# Mutations in a minibinder against methionine–tRNA ligase

The target is methionine–tRNA ligase from Planctomycetota.

Target sequence: MAENQENEAGDAAEAETPITFDDFTKVELRTAKVLEVEPHPKADRLWLLKIDGGDEQRQIVAGVRSHYTADELLGKTIVVVWNLQPATIRGVESKGMLLAVQDGEVVRLLGPDGKVSPGCRVG

Starting binder sequence: GRPYTLAELRRMMEEARRNGDYERAIEIFDQFLEEYGDDYDDAEVNRTFAEFQLDLARIALRRAAQ

The predicted pose of the binder on its target:
């Protein structure tokens, strides 16, 4: 059941409007390999991940620290929204956003079903 | 006293989500982390953290699709 549903008329219009295929293709999803994991200096709940997107390495901020240890993340291939405008979260710049699922208290990262290179387009 | 309660931060985030205002949503998330981030044994705080991350993801994906 969608917890974020407040049954608000304003949100209902946006939430119920289908996106076009052109809208979907504007989102650049790619695989990336986690090269390094460091605690966020100002937020206990956040990891800093250095990731290899194939042609470029970046840092992203990820709020999965209560669900994954650094060792579990190291070397993992994840799916990243690559063309997201950078954000600064508790003073640290994040250049992308990983995708995860939440099933109750369980959080799991999205990733490929088998081994793939970093930097593959998802689509 | 205190800047905001969890209920107030939730209402502020709901408004930011309705408006698609990613920068505002990040500001609210930062404020939440500053005031409540160390309360990791508090079930309501933990739930709010998870909800805000989903809200940020929803806003970010919608913005990237625009």
């Amino acid at each position: 059941m969608a917890e974020n549903q407040e049954n608000e008329a304003g949100d209902a219009a946006e939430a119920e409007t289908p996106i076009t295929f052109d809208d979907f293709t504007k989102v650049e999803l790619r695989t990336a390999k986690v090269l390094e994991v460091e605690p966020h200096p100002k937020a206990d709940r956040l990891w800093l991940l250095k990731i290899d997107g194939g042609d470029e390495q970046r840092q992203i901020v990820a709020g999965v620290r209560s669900h994954y240890t650094a060792d579990e993340l190291l070397g993992k291939t994840i799916v990243v929204v690559w063309n997201l405008q950078p954000a600064t979260i508790r003073g640290v710049e994040s250049k992308g956003m990983l995708l995860a699922v939440q099933d109750g208290e369980v959080v799991r990262l999205l990733g490929p079903d088998g081994k793939v290179s970093p930097g593959c387009r998802v689509g | 006293g205190r800047p905001y309660t969890l209920a107030e931060l939730r209402r502020m985030m709901e408004e930011a989500r309705r408006n698609g205002d990613y920068e505002r949503a990040i500001e609210i998330f930062d404020q939440f982390l500053e005031e409540y981030g160390d309360d990791y044994d508090d079930a309501e705080v933990n739930r709010t953290f998870a909800e805000f991350q989903l809200d940020l993801a929803r806003i970010a994906l919608r913005r990237a699709a625009q």

All structures and effects on binding come from computational prediction, not from measurement.

## 1. Y40W

Binder loop residue Y40 rests against target R45. With tryptophan here, predicted affinity is essentially unchanged, and the starting design remains the current lead. W40 also reaches target D44 and S66, but the wider contact apparently adds little.

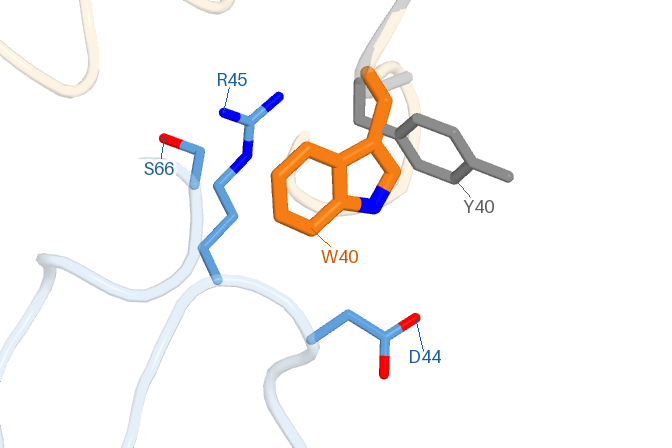
Y40W, with the old side chain in gray, the new one in orange and target D44, R45 and S66 in blue. Here and below, any dashes link polar atoms that lie close in one sampled model; a bond that most other predictions lack is treated as absent in the text.

## 2. A65R

A65, at the end of binder helix 3, lies against target D23. The arginine variant is predicted to bind worse. R65 keeps that contact, reaches target I19 and forms a backbone hydrogen bond to K26, so the contacts do not explain the loss.

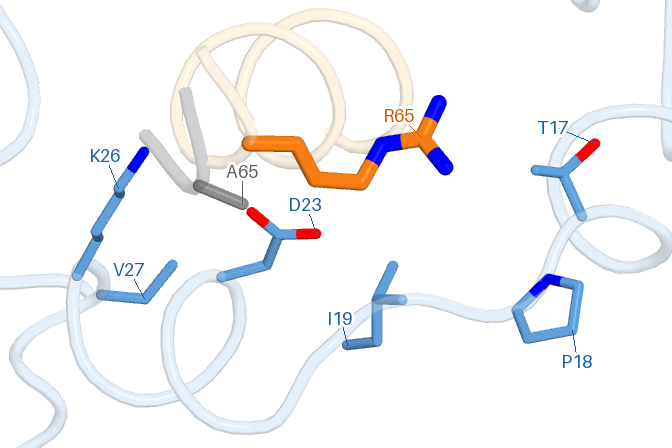
A65R beside target I19, D23 and K26.

## 3. Y40T

Threonine replaces the binder tyrosine next to target R45. The calculation favors this variant, which becomes the current lead. T40 still meets R45, although binder E34 loses its salt bridge to target R90 and binder A57 leaves target M97. The loop may sit more comfortably without a bulky aromatic ring.

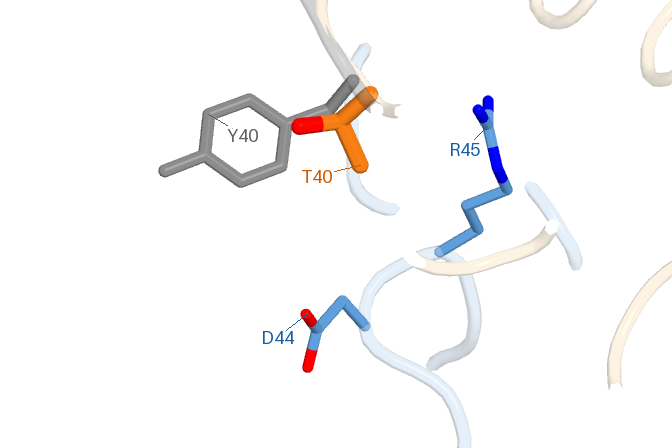
Y40T with target D44 and R45.

## 4. E34L/Y36L/Q66M

Binder E34 contacts target R90, while Y36 and Q66 only graze target R45 and K26, respectively. Together, the mutations are predicted to be severely damaging. L34 stays against R90, M66 has no stable partner, and the binder shifts, losing the backbone hydrogen bond from its A50 to target Q102. No single mutation can be blamed.

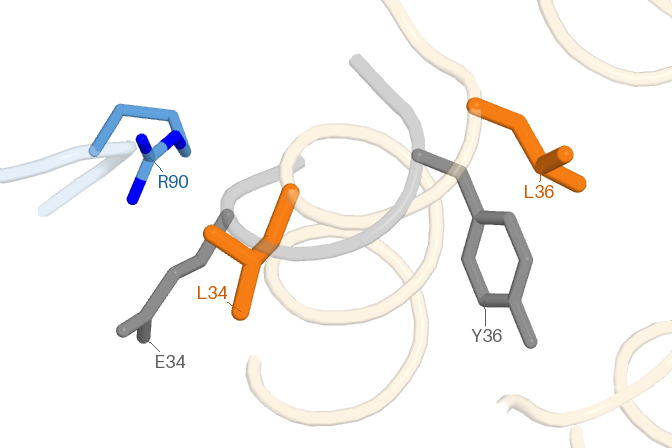
E34L and Y36L with target R90.

## 5. L33K

L33 in binder helix 2 leans on target R90. Predicted affinity is far lower with lysine. The binder can no longer be placed reliably, so its new contacts are unknown. A likely cause is the exchange of a hydrophobic contact for a positive charge beside an arginine.

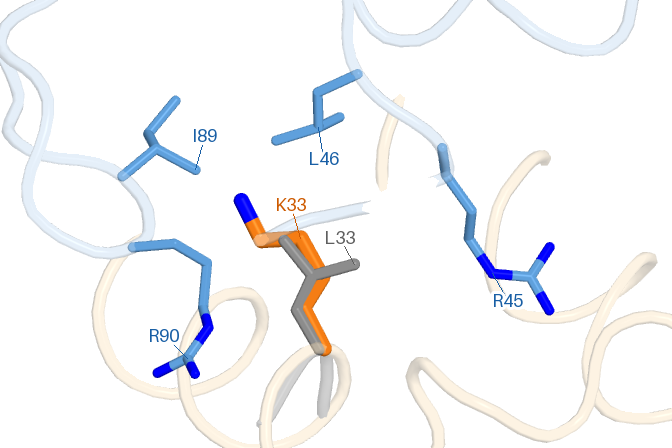
L33K superimposed on the current lead's pose, with target R45, L46, I89 and R90.

## 6. A50R

A50 in binder helix 3 makes a backbone hydrogen bond to target Q102. Arginine is predicted to be advantageous and joins Y40T in the current lead. R50 retains the bond and lies along target Q102 and E105, while binder A64 gains a backbone hydrogen bond to target N83. A long, positive side chain plausibly suits this polar, acidic patch.

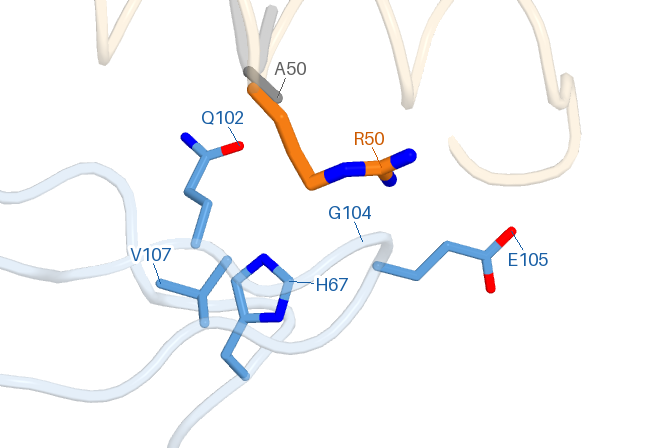
A50R among target H67, Q102, G104, E105 and V107.

## 7. R17Y/E27R/R50A

Binder R17 forms a salt bridge with target D11, binder E27 has no lasting contact, and R50 meets target Q102 and E105. The variant is strongly disfavored by the calculation. Neither Y17 nor R27 engages the target, and A50 keeps only its backbone bond. Undoing A50R probably explains part of the drop, and the lost salt bridge may add to it.

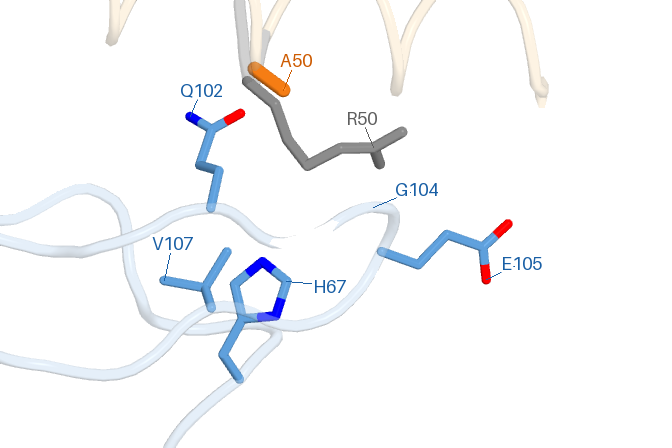
R50A near target Q102 and E105.

## 8. A60G

Binder A60 sits against the hydrophobic target residues L84 and M97. Glycine is predicted to be tolerated but is not carried forward. G60 only brushes L84, while binder A57 regains contact with target M97, which may offset the missing methyl group.

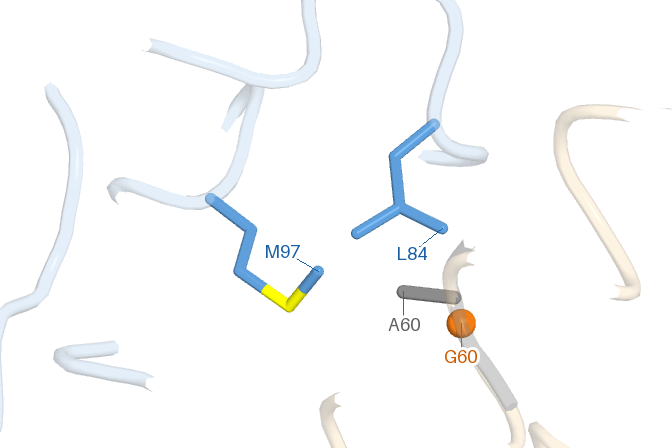
A60G facing target L84 and M97.

## 9. Q31R

Q31 in binder helix 2 has no persistent target contact. The arginine variant is predicted to bind about as well as the current lead, which stands. R31 finds no partner either, which probably explains the indifference.

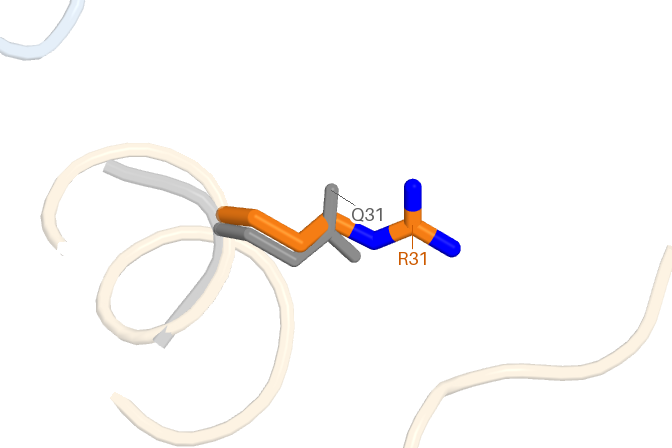
Q31R, with no target residue close enough to show.

## 10. L54A

Binder L54 touches target Q102. Shortening it to alanine leaves predicted affinity about level, and the current lead keeps its leucine. A54 hardly reaches Q102, suggesting that this contact between a hydrophobic and a polar side chain contributes little.

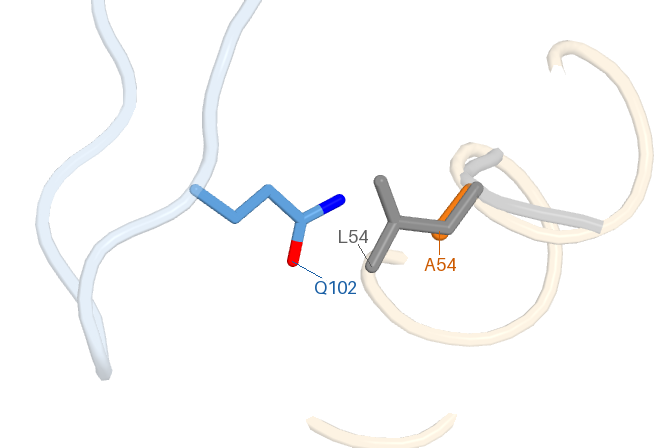
L54A next to target Q102.

## 11. A64R

Binder A64 nestles against target V27 and makes a backbone hydrogen bond to N83. The calculation disfavors arginine here. R64 holds neither contact, and binder R63 loses its hydrogen bond to target Q85. The site seems too tight for a long, charged side chain.

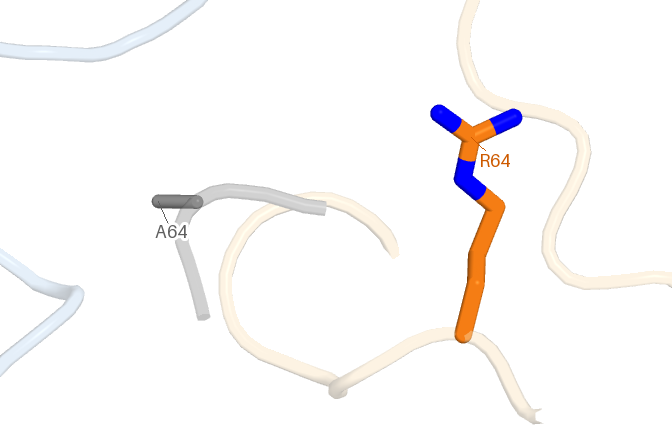
A64R, with the earlier binder superimposed on the new pose and no target residue close enough to show.

## 12. E14Y/G37W/L54S

Binder E14 lies near the similarly charged target D11, G37 makes a backbone hydrogen bond to target R45, and L54 touches target Q102. Predicted affinity is lower for the combination. Y14 has no stable contact, S54 skims Q102, and W37 loses the R45 bond and only grazes target D44. The loop may need glycine's flexibility, although no variant isolates G37W.

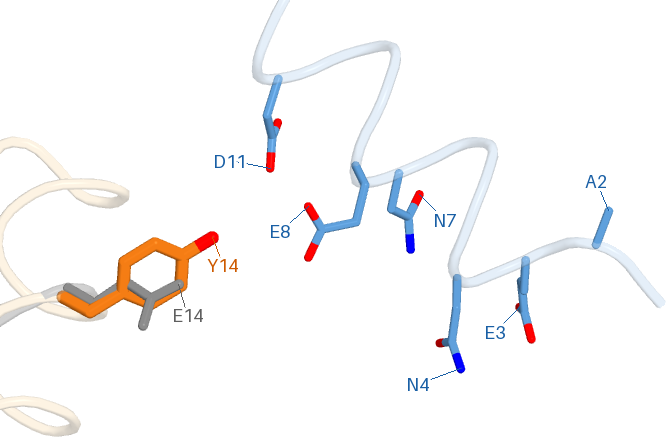
E14Y near target E3, N7, E8 and D11.

## 13. E14S

Serine replaces the binder glutamate near target D11. The calculation is indifferent to this mutation, and it is not kept. S14 removes the pairing of like charges without forming a lasting contact, so any repulsion there is probably minor.

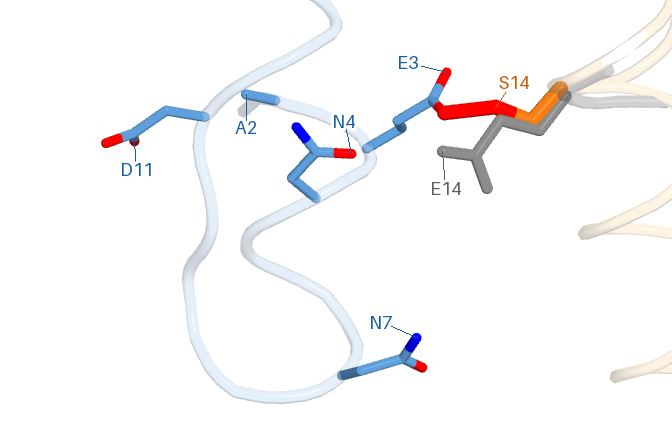
E14S near target E3, N7 and D11.

## 14. N46Q

N46 in binder helix 3 hydrogen-bonds to target R45. Lengthening it to glutamine is predicted to be damaging. Q46 scarcely meets R45, which also loses its bond to the binder's G37 backbone and its contact with T40. Because the amide group is retained, its exact reach appears to matter.

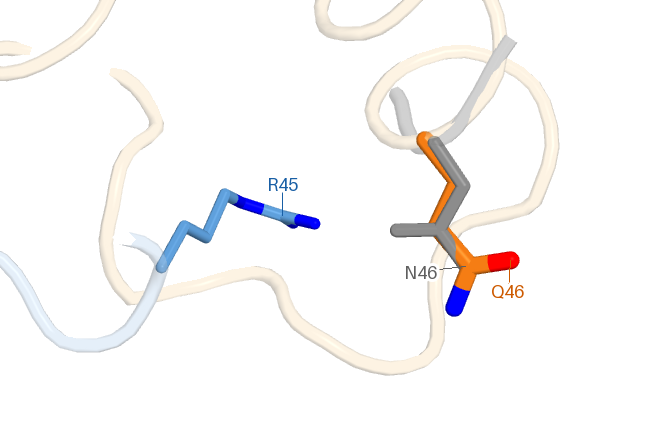
N46Q beside target R45.

## 15. T40Q

Binder T40 rests against target R45. Glutamine is neither favored nor disfavored by the calculation, so threonine stays. Q40 keeps the contact, and binder R18 now touches target D11. With threonine and glutamine alike, the earlier gain here may owe more to removing the ring than to threonine itself.

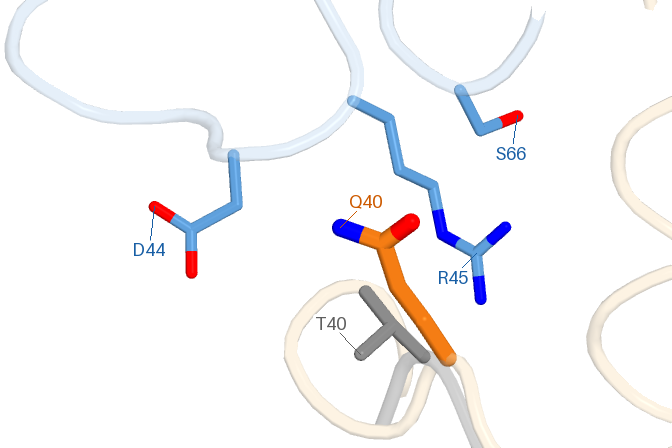
T40Q with target D44, R45 and S66.

## 16. Q53N/L54D/R63L

Binder Q53 hydrogen-bonds to the backbone of target G63, L54 touches target Q102, and binder R63 hydrogen-bonds to target Q85. This variant is predicted to bind better and becomes the current lead. N53 and D54 make only marginal contact, while L63 lies against Q85 without the bond. Elsewhere, binder Y22, I26 and L61 gain contacts with target A87, I89 and L99, respectively. Closer hydrophobic packing may outweigh the lost hydrogen bonds, but the credit cannot be divided among the mutations.

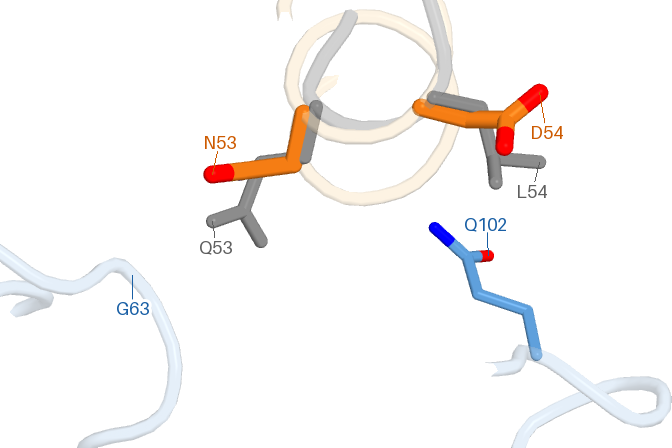
Q53N and L54D with target G63 and Q102.

## 17. E8Q

E8 in binder helix 1 makes no consistent contact with the target. Glutamine is predicted to be tolerated, without benefit, and the current lead is unchanged. Q8 is likewise unengaged, so the charge here probably matters little.

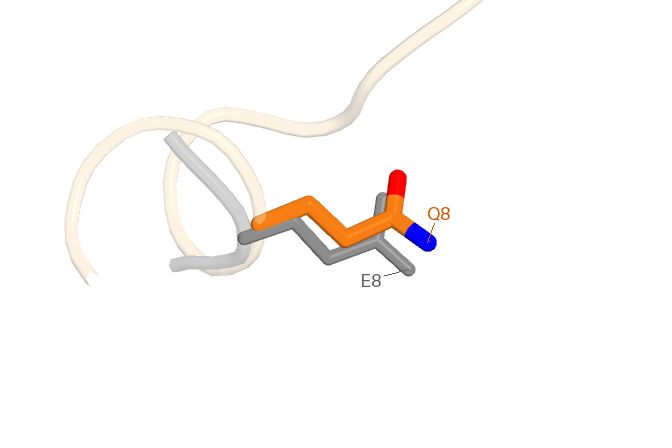
E8Q, with no target residue near enough to draw.

## The final design and what the predictions favor

The best design is variant 16, which carries Y40T/A50R/Q53N/L54D/R63L. It is predicted to bind far better than the starting design, and its interface is modelled with confidence.

Final binder sequence: GRPYTLAELRRMMEEARRNGDYERAIEIFDQFLEEYGDDTDDAEVNRTFREFNDDLARIALRLAAQ

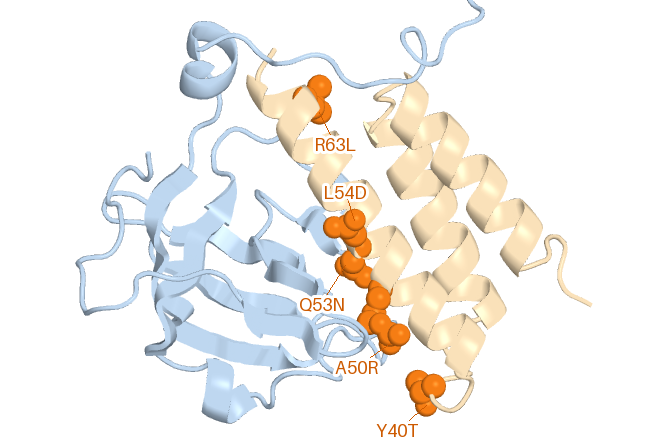
The final complex, with the target in pale blue, the binder in pale orange and side chains that differ from the start as orange spheres.

The predictions favor a largely hydrophobic face on helices 2 and 3. Binder Y22, I26 and F29 cover target L84, A87, I89 and M97, while binder A60, L61 and L63 meet target L84, M97, L99 and Q85. Target R90 is held by binder L33 and by a hydrogen bond from D30 to its backbone. Several of these positions are never mutated, so their role rests on modelled contacts alone.

Around target R45, which binder F49 also contacts, the favored residues are asparagine at 46, a non-aromatic polar residue at 40 and possibly glycine at 37. Arginine is preferred to alanine at binder position 50, facing target Q102 and E105, whereas alanine is preferred at 64, against target V27.

The predictions argue against lysine at binder position 33, a longer amide at 46 and arginine at 64 or 65. The single mutations tried at 8, 14, 31, 54 and 60 make little predicted difference.